# Side-chain substitutions in a nanobody against a CdiI immunity protein

The target was a CdiI immunity protein domain-containing protein from Polyangiaceae.

Target sequence: MVKTQLAAIRRLCADLGLPEGGPYTQDWAYELPEEFRSEAHFYRYVDAYQNAAYGDLERQVLVELTLDVVNDLMQRDGGTGEAAWSTLATVIRRHPGLHRDQVEYWASFDADLEDAFTLTPLVRELWNELYGA

Starting nanobody (numbered sequentially, not by an antibody scheme): EVQLVESGGGLVQAGGSLRLSCVASGITFEDHIMAWYRQPPGNERDWVATINGKYLNYADSVKGRFTVSRDNAKNTLYLQMNSLEPEDTATYYCWDLDDAIWGQGTLVTVSS

Predicted starting complex, target first:
Amino acid sequence: MVKTQLAAIRRLCADLGLPEGGPYTQDWAYELPEEFRSEAHFYRYVDAYQNAAYGDLERQVLVELTLDVVNDLMQRDGGTGEAAWSTLATVIRRHPGLHRDQVEYWASFDADLEDAFTLTPLVRELWNELYGA
Amino acid sequence: EVQLVESGGGLVQAGGSLRLSCVASGITFEDHIMAWYRQPPGNERDWVATINGKYLNYADSVKGRFTVSRDNAKNTLYLQMNSLEPEDTATYYCWDLDDAIWGQGTLVTVSS
Repeated sequence: MVKTQLAAIRRLCADLGLPEGGPYTQDWAYELPEEFRSEAHFYRYVDAYQNAAYGDLERQVLVELTLDVVNDLMQRDGGTGEAAWSTLATVIRRHPGLHRDQVEYWASFDADLEDAFTLTPLVRELWNELYGA
Repeated sequence: EVQLVESGGGLVQAGGSLRLSCVASGITFEDHIMAWYRQPPGNERDWVATINGKYLNYADSVKGRFTVSRDNAKNTLYLQMNSLEPEDTATYYCWDLDDAIWGQGTLVTVSS
């Protein structure tokens, strides 16, 4: 099995029935069509994270995807978004070292909140919990 | 070690009701995120419902018919299934997110 992020994306697309992006897409999760960004799909992706056959790269791709989906859910319906965020935060807490760069990116410490992601305030709280001094 | 054991599955006629139980042993699951999933014959496992503190969330296909609940004193998660349809036929699995543990499943068959 090829151990690149692109190879992990391809594997997940095959296993979960998701459309692939271009070969060099940095934002495959962001560009995923809306029908794959629903509440039900969020829980499907969380289930896939637990697949023992997946390694660090698949898990990192799944966290990026679920961060994108939760951000969308929060924008549509705060209650649904809060439940999904609470679930995703628990998943991240299991492997804080593996997901540190992803949490840092979504925390957007160099941006004002008005220019950051909808999730950024919650992600900053998680960052402080996991990595703060 | 946490172990989850589902029970309450069986054969039921369309329109009927069934209550599934999932008993945890080994540790208490109070405050854990718990869920029900189902796997229809020959198909992939589908999300059914999640209980996370005050949040109760349901797949659109079961909303209004199924209710997830828990009894922390008995370390038991429940799924009350009403107005069952043949499409609800599946093996139902209990899932504990915090421990990353699945139960072994209980079969529900809904006949028309």

All structures and binding effects described here were computed rather than measured.

## 1. D98Y+D99E

Introduced into the starting design, D98Y+D99E produced a large predicted loss in binding. In the binder's CDR3, Asp98 had hydrogen-bonded through backbone to target Arg94, which Asp99 only grazed. The variant had no reliable binding pose. Tyrosine is much bulkier than aspartate and glutamate is longer, so the loop may have fitted less well, but neither substitution could be blamed alone.

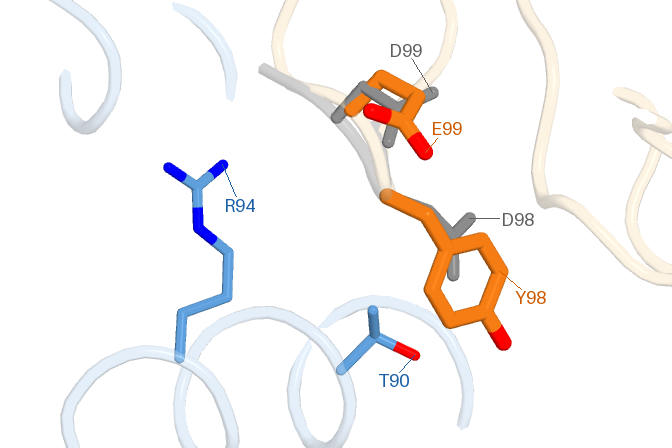
D98Y+D99E near target Thr90 and Arg94, with old side chains in gray, new ones in orange and target residues in blue. Throughout, dashed lines are the polar contacts of just the one model drawn; the description keeps to bonds found in a majority of the models.

## 2. N52V

The predicted effect of N52V on binding was strongly detrimental. Asn52, in the binder's CDR2, had formed a hydrogen bond with target Ser86, which a valine side chain cannot do. No dependable pose emerged, suggesting that this particular design relied on the polar contact.

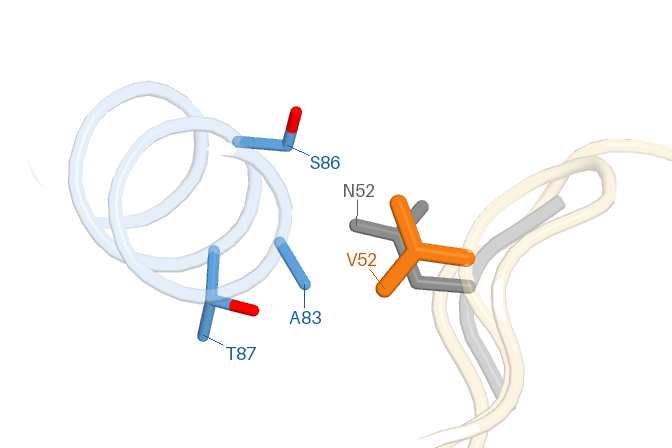
N52V with target Ala83, Ser86 and Thr87.

## 3. Y55I+L97D

Edited by Y55I+L97D, the binder was expected to bind much less strongly, and its position on the target became uncertain. Binder Tyr55, in CDR2, had hydrogen-bonded to target Glu82 and rested against Glu82 and Ala83. Leu97, in CDR3, had covered target Thr87, Thr90 and Val91, with a backbone hydrogen bond to Arg94. Isoleucine lacks tyrosine's ring and hydroxyl, while aspartate would bring a charge to a fairly nonpolar patch. Either could have been costly.

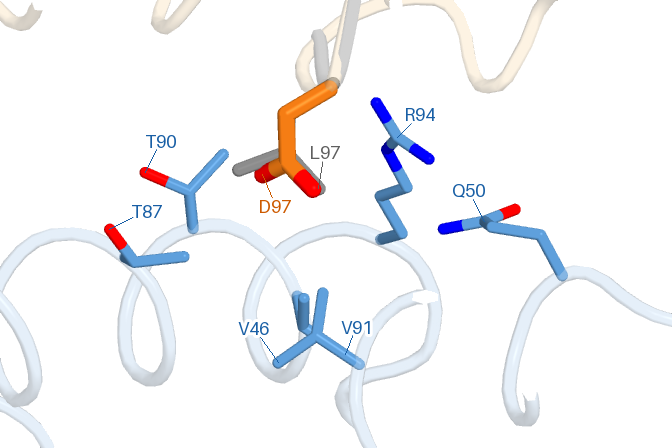
L97D, laid onto the earlier design's pose, with target Val46, Gln50, Thr87, Thr90, Val91 and Arg94.

## 4. D98L+D99R

For the D98L+D99R variant, predicted affinity fell sharply relative to the starting design, and no convincing pose remained. The binder's two aspartates beside target Arg94 had given way to a nonpolar residue and a positive one. Repulsion between the arginines was one possible cause, and disturbance of the backbone hydrogen bond at position 98 another. The starting design remained the best so far.

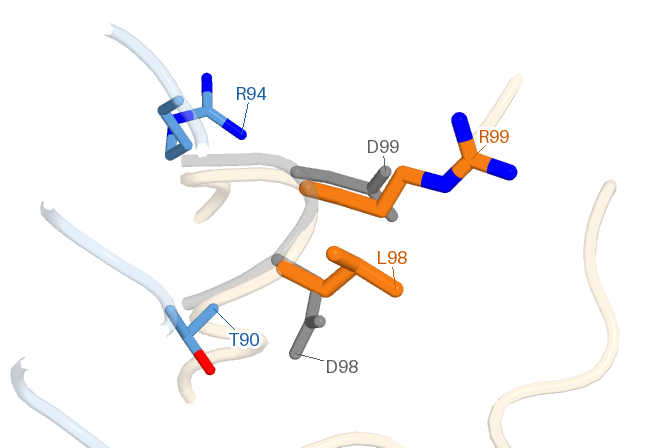
D98L+D99R with target Thr90 and Arg94.

## 5. T28I+N57S+L97I

The T28I+N57S+L97I variant looked, in the model, like a better binder than the starting design. Position 28, in CDR1, had no lasting target contact before or after. In CDR2, the shorter Ser57 kept asparagine's hydrogen bond to target Glu39. Ile97 still met target Thr87 and kept the backbone hydrogen bond to Arg94, but gave up Thr90 and Val91.

Elsewhere, binder Asn52 gained a hydrogen bond to the backbone of target Ala83, Asp98 settled against Thr90, and Tyr55 stopped packing against Glu82. These shifts did not single out a cause. All three substitutions were carried forward.

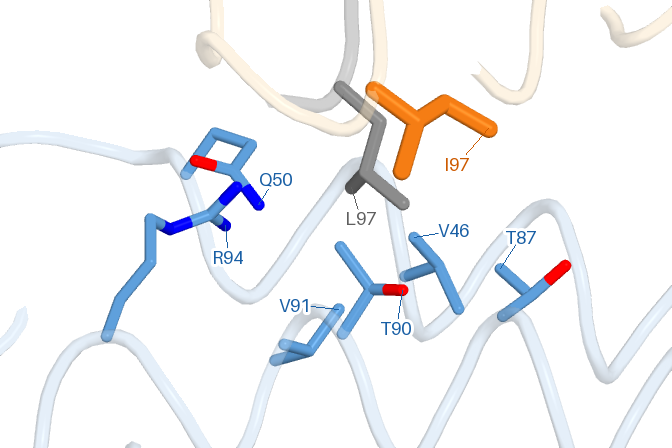
L97I with target Val46, Gln50, Thr87, Thr90, Val91 and Arg94.

## 6. A100F

What A100F did to predicted binding was strengthen it. Binder Ala100, in CDR3, had scarcely reached target Gln50 and Arg94, whereas Phe100 lay against Tyr49, Gln50, Val91 and Arg94. The ring probably filled space that a methyl group had left open. Even glutamine and arginine can line such a site, because their carbon chains offer nonpolar surface.

Binder Ile33 also gained contact with target Ser86, and Tyr55 formed hydrogen bonds to Glu39 and Thr80. Ile97 lost its backbone hydrogen bond to Arg94, and Asp98 eased away from Thr90. This variant became the best design so far.

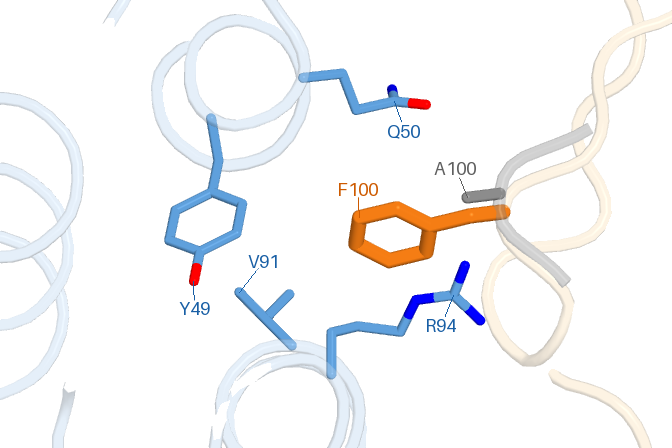
A100F with target Tyr49, Gln50, Val91 and Arg94.

## 7. N52L+F100M

Introduced into the best design so far, N52L+F100M produced a large loss in computed binding and left no trustworthy pose. A leucine side chain could not reproduce binder Asn52's hydrogen bonds to target Ser86 and the Ala83 backbone. Methionine is hydrophobic but flexible, and may have been a poor replacement for the flat ring against target Tyr49 and Val91. The two effects could not be separated.

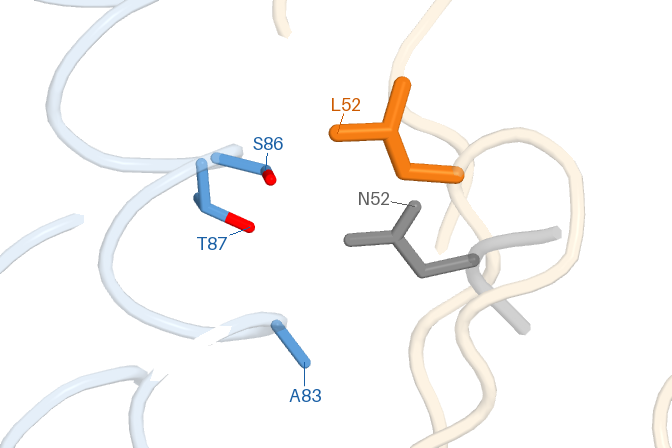
N52L with target Ala83, Ser86 and Thr87.

## 8. I33L+Y55R

The modelled effect of I33L+Y55R on binding was highly unfavorable. In CDR1, Leu33 kept isoleucine's contact with target Ser86 but lost Thr87. Arg55 still lay against target Gly79 and Thr80 and hydrogen-bonded to Thr80, yet lacked tyrosine's contact with Ala83 and its hydrogen bond to Glu39. Despite its positive charge, it formed no salt bridge with nearby acidic residues.

Binder Ile97 gained target Thr90, but Asn52 lost its bond to the Ala83 backbone, and Trp95 and Trp102 both left Asp47. Such scattered losses suggested that the binder as a whole sat less snugly.

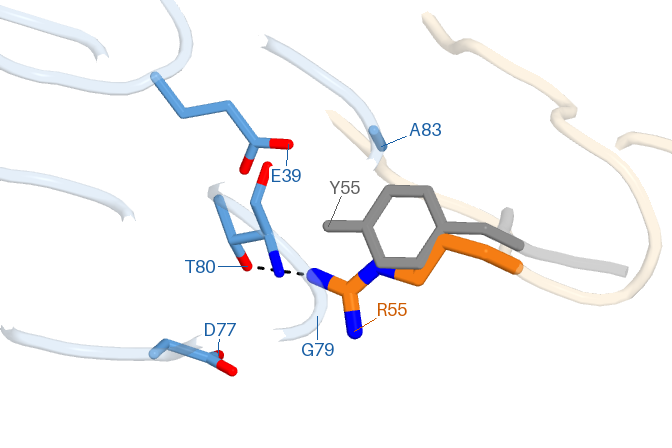
Y55R with target Glu39, Asp77, Gly79, Thr80 and Ala83.

## 9. T50P+D98S

With T50P+D98S, the binder was predicted to bind less strongly. Pro50, in CDR2, leaned on target Tyr43 as threonine had, and Ser98 was as marginal to Thr90 and Arg94 as aspartate had been. The contacts at these positions therefore did not explain the decline. The salt bridge from binder framework Glu44 to target Arg44 disappeared, however, and proline, which lacks a backbone NH, may have strained the binder's strand.

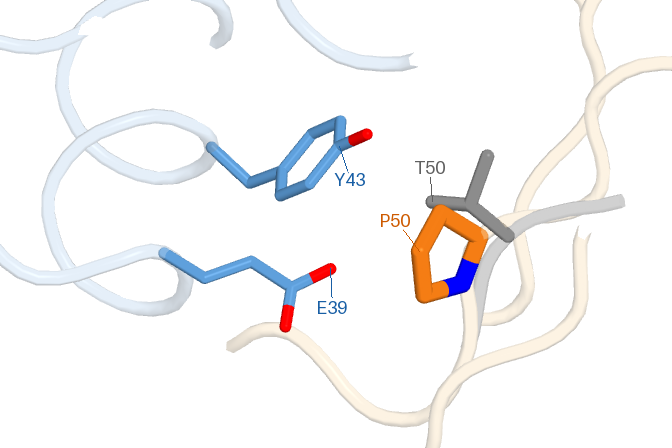
T50P with target Glu39 and Tyr43.

## 10. D99N

For the D99N variant, predicted affinity stayed about level with the best design so far. Both aspartate and asparagine merely brushed target Arg94. Since this substitution removed the charge while preserving the shape, the negative charge at binder position 99 apparently contributed little. Asp99 was retained.

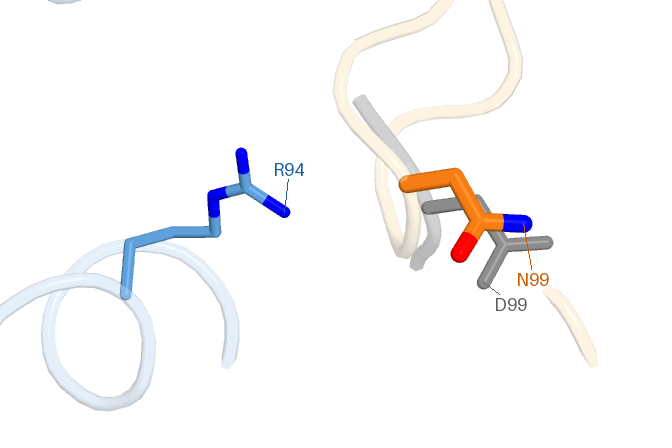
D99N beside target Arg94.

## 11. Y55K+F100T

The Y55K+F100T variant looked like a much worse binder in the prediction, with no credible placement on the target. It removed two aromatic rings from the binder. Tyr55 had covered target Gly79, Thr80 and Ala83 while hydrogen-bonding to Glu39 and Thr80, and Phe100 had occupied the site between Tyr49, Gln50, Val91 and Arg94. A slender lysine and a small threonine probably could not cover these surfaces, though their separate costs were unknown.

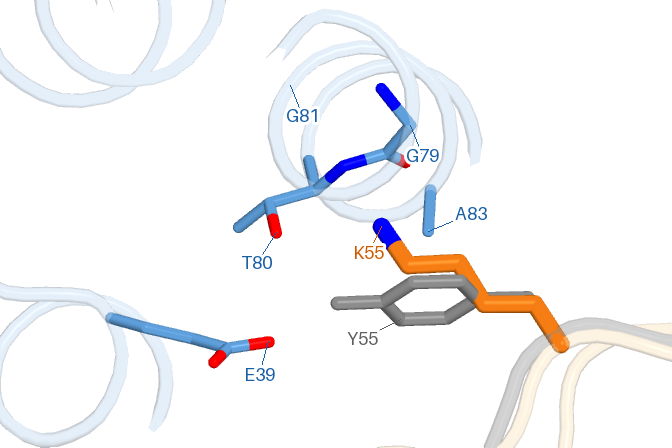
Y55K, laid onto the earlier design's pose, with target Glu39, Gly79, Thr80, Gly81 and Ala83.

## 12. I33S+W95S

What I33S+W95S did to computed binding was weaken it. Binder Ile33 had pressed against target Ser86 and Thr87, but serine only skimmed Thr87 and Thr90. In CDR3, Trp95 had spanned target Val46, Asp47 and Gln50, whereas serine hardly reached Gln50.

CDR2 contacts shifted too. Binder Asn52 exchanged its bond to the target Ala83 backbone for one to Thr87, and Tyr55 traded Glu39 and Gly79 for Glu82. These new contacts apparently did not repay the lost packing, and the design from variant 6 remained the best so far.

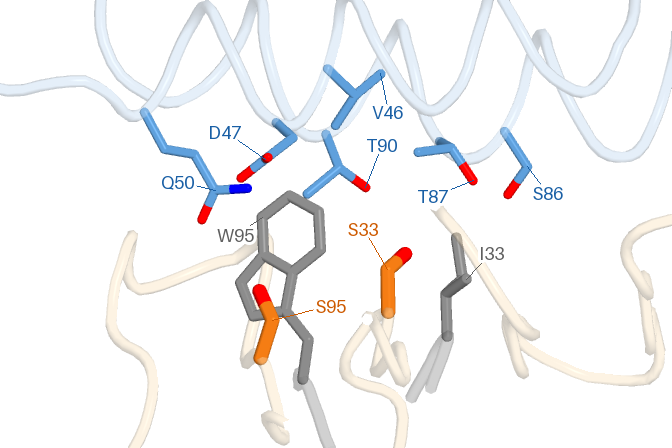
I33S+W95S with target Val46, Asp47, Gln50, Ser86, Thr87 and Thr90.

## 13. F29I+D98N

Introduced into the best design so far, F29I+D98N produced a predicted gain in binding. Neither residue at CDR1 position 29 made a persistent target contact. Binder Asp98 had been only loosely associated with target Thr90 and Arg94, while Asn98 nestled against Thr90 and made a backbone hydrogen bond to Arg94. Binder Ile33 lost contact with target Ser86.

A neutral amide may be easier than a carboxylate to bury against threonine, although an indirect effect of F29I could not be excluded. Both substitutions were kept.

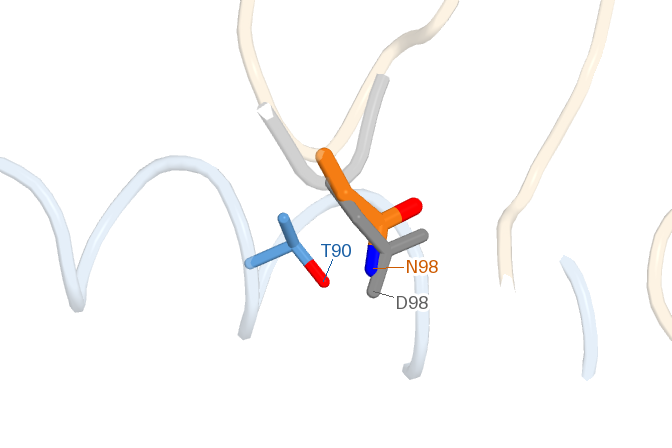
D98N beside target Thr90.

## 14. N52V+K54E

The predicted effect of N52V+K54E on binding was favorable. Binder Val52 gave up asparagine's hydrogen bonds to target Ser86 and the Ala83 backbone and instead sat against Ala83, a suitable nonpolar partner. Ile33 regained target Ser86. Position 54, in CDR2, had no stable target contact as lysine or glutamate.

N52V alone had been very unfavorable in variant 2, so its effect evidently depended on context. The intervening substitutions may have made the hydrogen bonds dispensable, or K54E may have helped indirectly. The pair was carried forward.

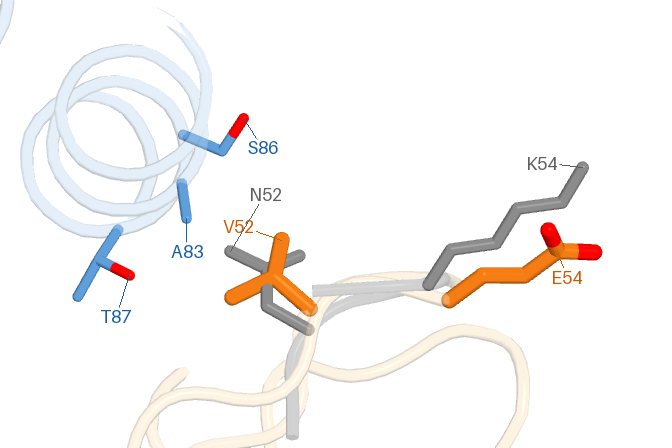
N52V+K54E with target Ala83, Ser86 and Thr87.

## 15. Y55F+S57D

Edited by Y55F+S57D, the binder was expected to bind far less strongly, and no reliable pose was found. Binder Tyr55 had lain over target Gly79, Thr80 and Ala83, hydrogen-bonding to Thr80, including its backbone. Phenylalanine preserved the ring but lacked the hydroxyl. Ser57 had hydrogen-bonded to target Glu39, where aspartate would set one negative charge against another. Either change could explain the loss, and neither was kept.

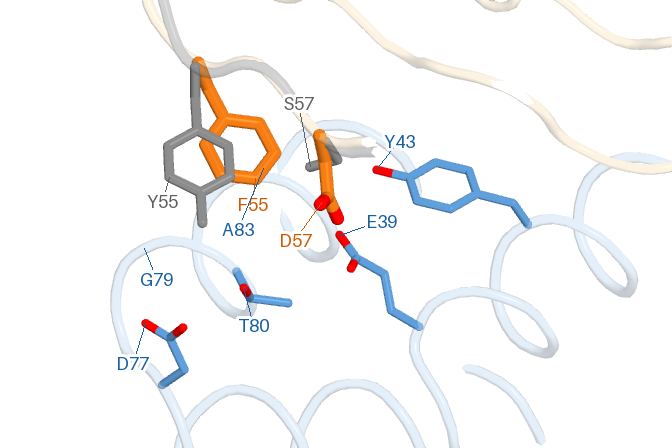
Y55F+S57D, laid onto the earlier design's pose, with target Glu39, Tyr43, Asp77, Gly79, Thr80 and Ala83.

## What the target wants from a binder

The best design overall was variant 14, which carried T28I, F29I, N52V, K54E, N57S, L97I, D98N and A100F. It had a confidently modelled interface and was predicted to bind far better than the starting design.

Final sequence: EVQLVESGGGLVQAGGSLRLSCVASGIIIEDHIMAWYRQPPGNERDWVATIVGEYLSYADSVKGRFTVSRDNAKNTLYLQMNSLEPEDTATYYCWDINDFIWGQGTLVTVSS

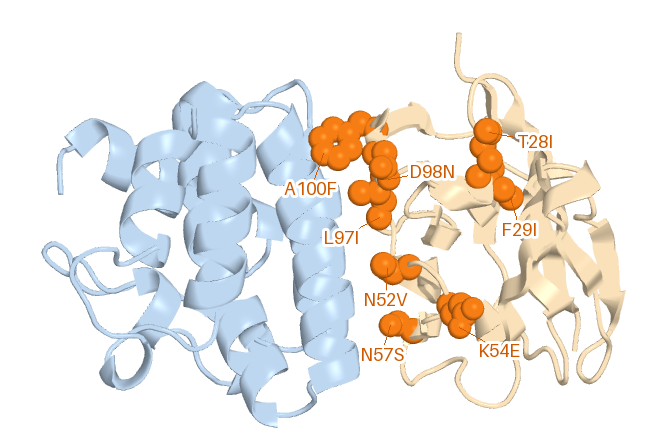
The final complex, with the target in pale blue, the binder in pale orange and side chains that differ from the start as orange spheres.

The predictions favored hydrophobic coverage of the target's helices. The clearest case was phenylalanine at binder position 100, against target Tyr49, Gln50, Val91 and Arg94, the only gain traced to a single substitution. Around it, the favored design had a large Trp95 over target Val46, Asp47 and Gln50, branched Ile33 and Ile97 on Thr87, and a small, neutral Asn98 at Thr90 and Arg94.

In CDR2, the predictions favored tyrosine at 55 over target Gly79, Thr80 and Ala83, and a neutral hydrogen-bond donor at 57 for Glu39. Every variant replacing Tyr55 fared much worse, though each carried a second substitution. Valine at 52 suited target Ala83 only in the later context, and Thr50 rested on Tyr43.

The binder's framework also contributed, although it was never varied. Tyr37, Trp47 and Trp102 lay along the target helix bearing Glu39, Tyr43 and Asp47, while Glu44 and Arg45 formed salt bridges with target Arg44 and Asp47, respectively.

On the evidence of combined substitutions, the predictions argued against shrinking the aromatic residues, placing proline at 50, putting negative charge at 57 or 97, and enlarging both 98 and 99.